Client: Which surface of the target does this binder cover? The target is the antitoxin Xre/MbcA/ParS-like toxin-binding domain-containing protein from Parazoarcus communis, and the binder is a 79-residue minibinder.

Target sequence: MCLRDTAAMKLTRRRAMDCETLPDFSRLSEDERASYIDELAHDVWSDSDAAVQYLTTPSKHFGGVSPVDISRSSDGASKVCIQLFRLYYGIFQ

Starting binder: SSEDDEEELLRMLRINKERVMEIIKEMGPSDDVVREVREYLEDAIKELIGSGMSPEEAREEFHKLILDVLLKILLDDEG

Consultant: It covers a largely hydrophobic patch of helices and loops. Binder helix 1 lies by target R86, I91 and Q93, while helix 3 runs from target F92 and L87 across W45 and Y54 to the loop holding T57, K60 and H61. All structures and outcomes here are computed, and none is confirmed by experiment. Each design is compared with the best so far, called the reference.

Client: What happens with R19E, L74F and D77E?

Consultant: Computed binding is about the same, so the start remains the reference. Binder residue 19 trades target I91 and Q93 for G90 and a salt bridge to R86. The larger F74 keeps target Y54 and reaches T57, S59 and P67, but E77 loses the hydrogen bonds to the target's K60 and H61 backbone. The binder shifts, and gains may offset losses.

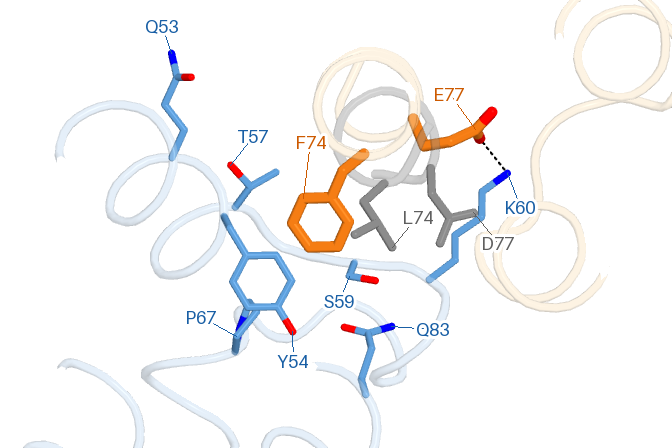
L74F and D77E near target Y54, T57 and K60, with old side chains gray, new ones orange and target residues blue. Only one of the repeated predictions is pictured each time, with dashes for its possible hydrogen bonds; the text counts only contacts that most of the models share.

Client: And R19K with L71I?

Consultant: The predicted effect is neutral, and neither edit is kept. K19 gives up target I91 and Q93 without finding a stable partner. I71 retains leucine's contacts with target W45, A50 and Y54 and adds Q53 as the binder shifts, suggesting that an equally large hydrophobic side chain fits there.

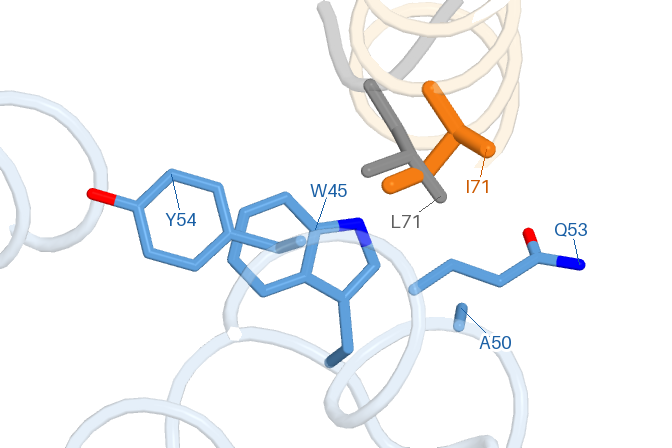
L71I beside target W45, A50, Q53 and Y54.

Client: How about V20K and H63Q?

Consultant: They are predicted to diminish binding sharply and are dropped. In the reference, V20 rests on target I91 and H63 on target F92. The edited binder cannot be placed reliably, so its contacts are unknown. A charge beside I91 may be costly, but either edit could be responsible.

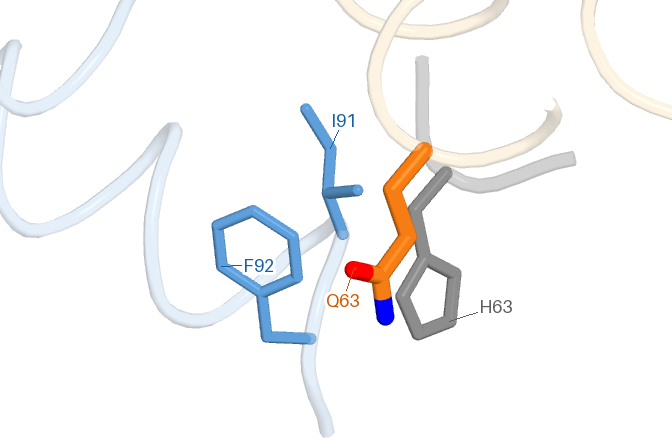
H63Q beside target I91 and F92.

Client: What do L67M and E78N do?

Consultant: Computed binding goes up substantially, making this the reference. In helix 3, L67 lies against target V44 and F92, with a backbone hydrogen bond to W45; flexible M67 settles against W45 itself. Residue 78 leaves target T57 and only grazes P58 and K60, while binder M27 gains target H61. Methionine may suit the aromatic ring, though these contacts do not clearly explain so large a gain.

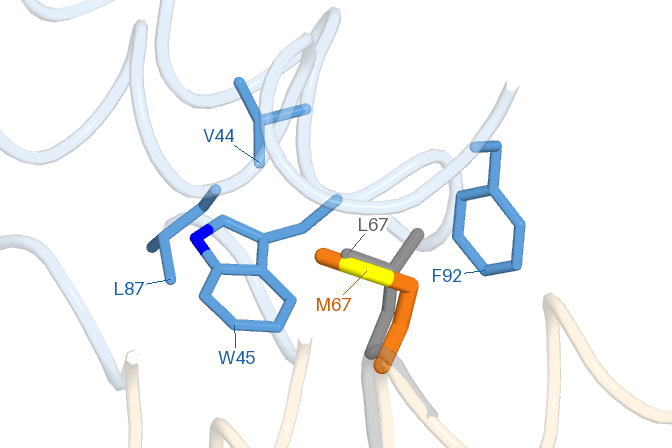
L67M among target V44, W45, L87 and F92.

Client: What about I66V with L74G?

Consultant: This design is predicted to bind far worse, so the reference stands. I66 covers target I91 and F92, and L74 covers target W45 and Y54; after editing, no dependable arrangement emerges. Glycine removes a hydrophobic side chain and tends to loosen helices, which may both matter.

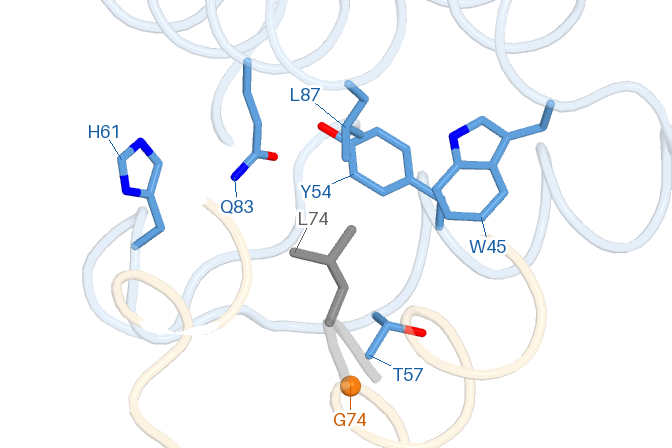
L74G near target W45, Y54 and H61.

Client: And E26Q with L75D?

Consultant: They are expected to hurt badly and are not kept. Neutral glutamine cannot reproduce E26's salt bridge to target R86, and aspartate puts a charge where L75 leans on target Q53 and T57. Either could explain the loss, but the binder's new position is uncertain.

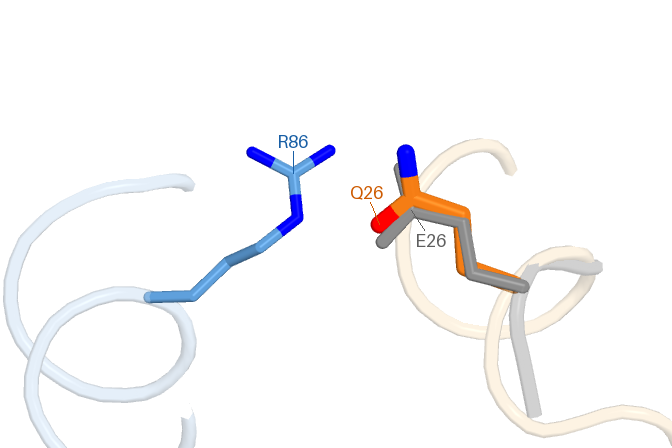
E26Q beside target R86, with the variant laid onto the earlier design's pose.

Client: How do V20I, L70M and L74D fare?

Consultant: The predicted effect is strongly negative, and the reference holds. There, V20 meets target I91, L70 meets target W45 and L87, and L74 meets target W45 and Y54. The new complex is too uncertain to read. Burying aspartate against aromatic rings is a plausible penalty, though the edits are not separated.

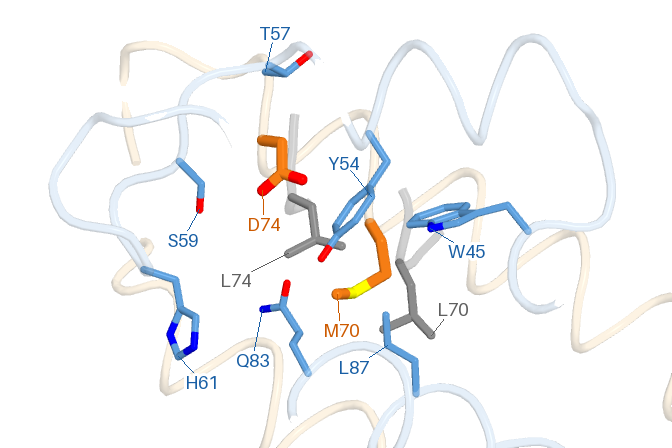
L74D and L70M near target W45, Y54 and L87.

Client: What comes of N16F with I66V?

Consultant: The pair is predicted to boost binding and gives the new reference. In helix 1, N16 touches target F92 and hydrogen-bonds to the I91 backbone; F16 instead lies against both residues. The shorter V66 keeps target F92 but loses I91, and M67 gains a backbone hydrogen bond to target W45. The added ring may more than repay the lost contacts.

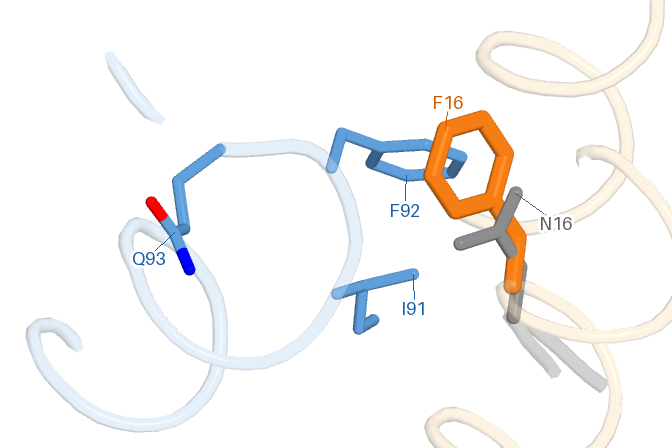
N16F beside target I91, F92 and Q93.

Client: And V20A, H63K and V66I?

Consultant: This design is predicted to bind better and becomes the reference. A20 still touches target I91, and K63 still touches target F92, probably through the nonpolar part of lysine. Restored I66 reaches both. Binder D68 gains a hydrogen bond to target S46, I23 moves from target R86 to L87, and M67 exchanges target V44 and its W45 hydrogen bond for F92. No single edit can take the credit.

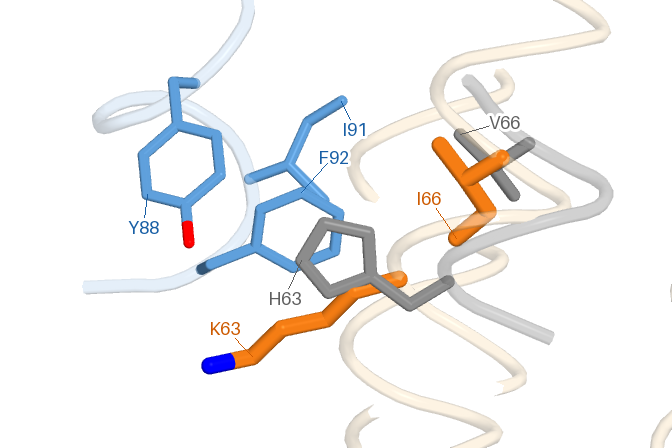
V66I and H63K near target Y88, I91 and F92.

Client: What is the effect of L70I and L71N?

Consultant: Computed binding goes down steeply, so both leucines stay. I70 still meets target L87, but N71 keeps only target W45, losing A50 and Y54. The bond to target S46 also disappears. A short polar side chain probably serves this hydrophobic patch poorly.

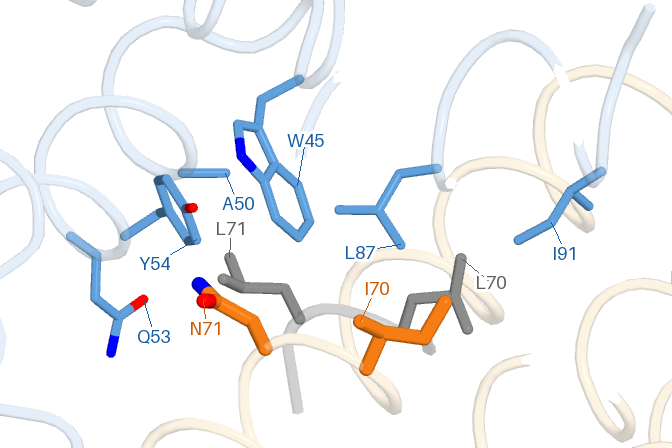
L71N and L70I near target W45, A50, Y54 and L87.

Client: How about F16N with D68K?

Consultant: That is expected to hurt greatly, and neither edit carries forward. N16 recovers its hydrogen bond to the target's I91 backbone but gives up the ring's packing there. K68 loses aspartate's bond to target S46 and finds no lasting replacement. New contacts from binder K63 to target Y88 apparently do not compensate.

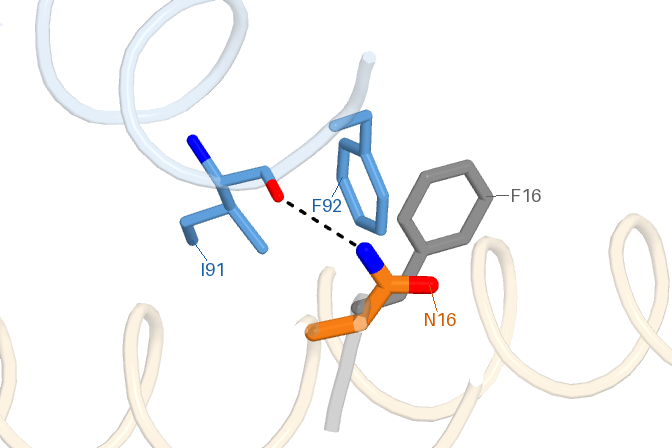
F16N beside target I91 and F92.

Client: And A20V with L70R?

Consultant: The design is predicted to bind much worse and is set aside. A20 touches target I91 and L70 touches target L87, but the new contacts cannot be trusted. Since earlier references accommodate valine at 20, a bulky, charged arginine beside L87 is the likelier cause.

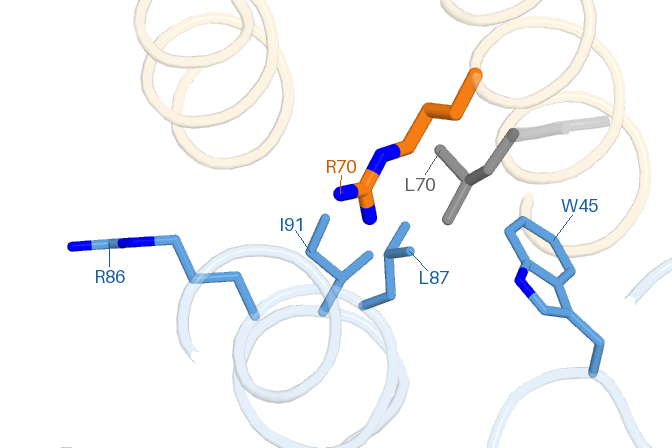
L70R near target W45, R86, L87 and I91.

Client: What do L70A and L74A give?

Consultant: The predicted effect is negative, leaving the reference unchanged. A70 scarcely reaches target L87, and A74 keeps target Y54 but loses W45. Binder D68 and N78 also lose hydrogen bonds. Alanine suits a helix, but seems too small to cover what the leucines do.

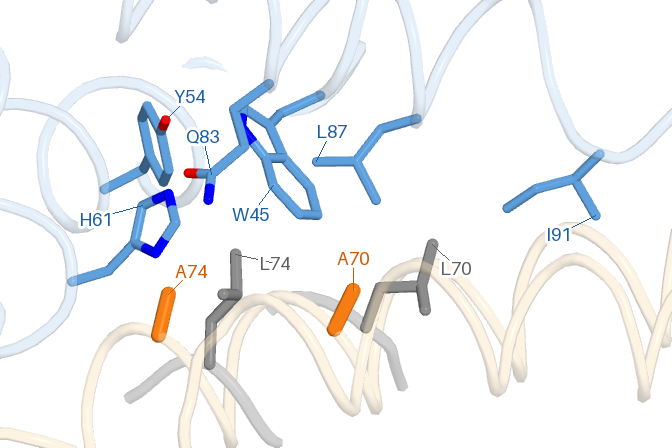
L74A and L70A near target W45, Y54 and L87.

Client: What about I66V and L70V?

Consultant: They are predicted to diminish binding and are not adopted. V66 keeps target F92 but loses I91, while V70 retains target L87. Elsewhere, binder R59 gains a hydrogen bond to the target's F92 backbone, but I23 loses target L87 and D68 loses target S46. Shortening both side chains may loosen the fit, although V66 also appears in an earlier improved design.

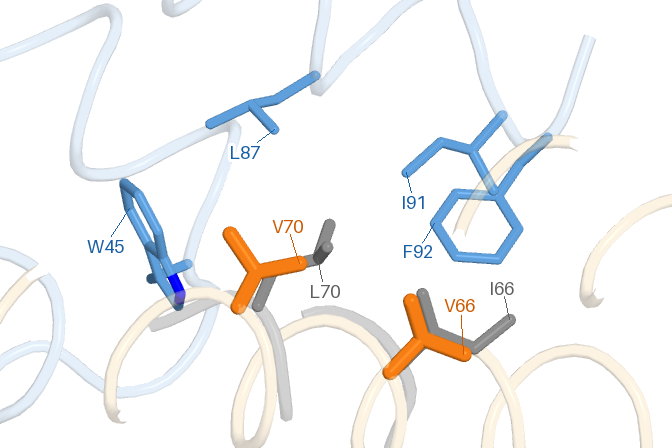
L70V and I66V near target W45, L87, I91 and F92.

Client: How do M67Q and L75F compare?

Consultant: Computed binding goes down markedly, so the reference stays. Q67 keeps target W45 and F92 and adds hydrogen bonds to the V44 and S46 backbone. F75, like leucine, meets target Q53 and T57. Those contacts alone do not explain the drop, but binder D68 loses target S46 and N78 loses contacts at target P58 and S59, suggesting a disturbed fit.

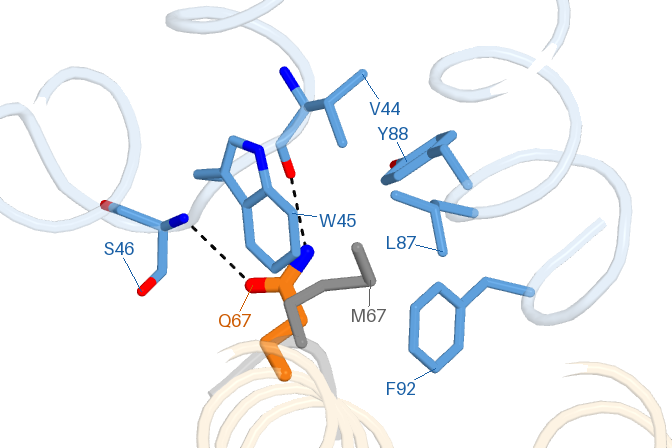
M67Q among target V44, W45, S46 and F92.

Client: And L71V with D77K?

Consultant: They are expected to hurt severely and are discarded. V71 holds target W45 and A50 but falls short of Y54. K77 loses aspartate's hydrogen bonds with target K60 and H61, and may be repelled by K60. Binder D68 and N78 lose contacts too.

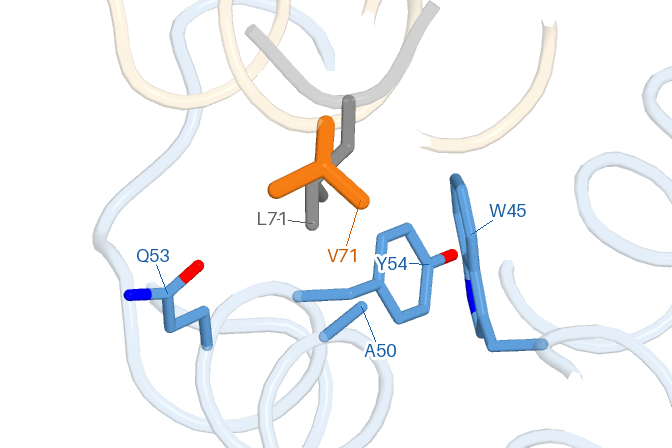
L71V beside target W45, A50, Q53 and Y54.

Client: Which design is best overall?

Consultant: The one carrying N16F, V20A, H63K, L67M and E78N. It is predicted to bind far better than the start, with a confidently modelled interface.

Final binder: SSEDDEEELLRMLRIFKERAMEIIKEMGPSDDVVREVREYLEDAIKELIGSGMSPEEAREEFKKLIMDVLLKILLDDNG

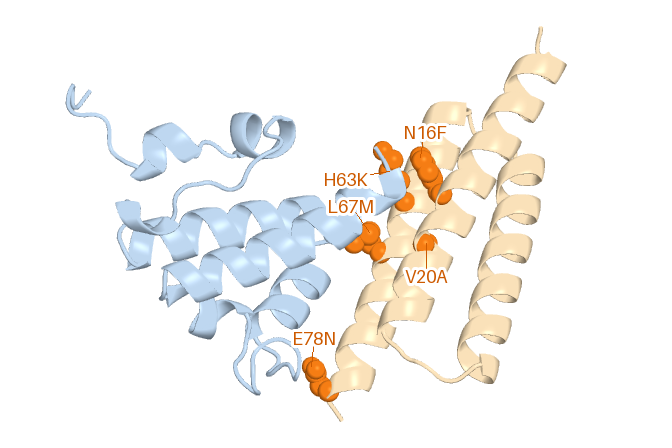
The final complex, with the target pale blue, the binder pale orange and side chains that differ from the start as orange spheres.

Client: What does this target want from a binder?

Consultant: The predictions favor broad hydrophobic coverage, though the edits come in groups, so preferences at single positions are inferred. Around target I91 and F92, they favor an aromatic ring at binder position 16, a small nonpolar residue at 20 and isoleucine at 66, with lysine accommodated at 63. Further along helix 3, they favor methionine at 67 against target W45, and leucines at 70, 71, 74 and 75 over target L87, W45, Y54 and T57.

Around that core they favor hydrogen-bonding side chains: D68 for target S46, and D77 and N78 for the target loop from P58 to H61. They argue against charges at binder positions 20, 70, 74 and 75, polar amides at 67 and 71, lysine at 68 or 77, and shrinking the leucines at 70, 71 and 74.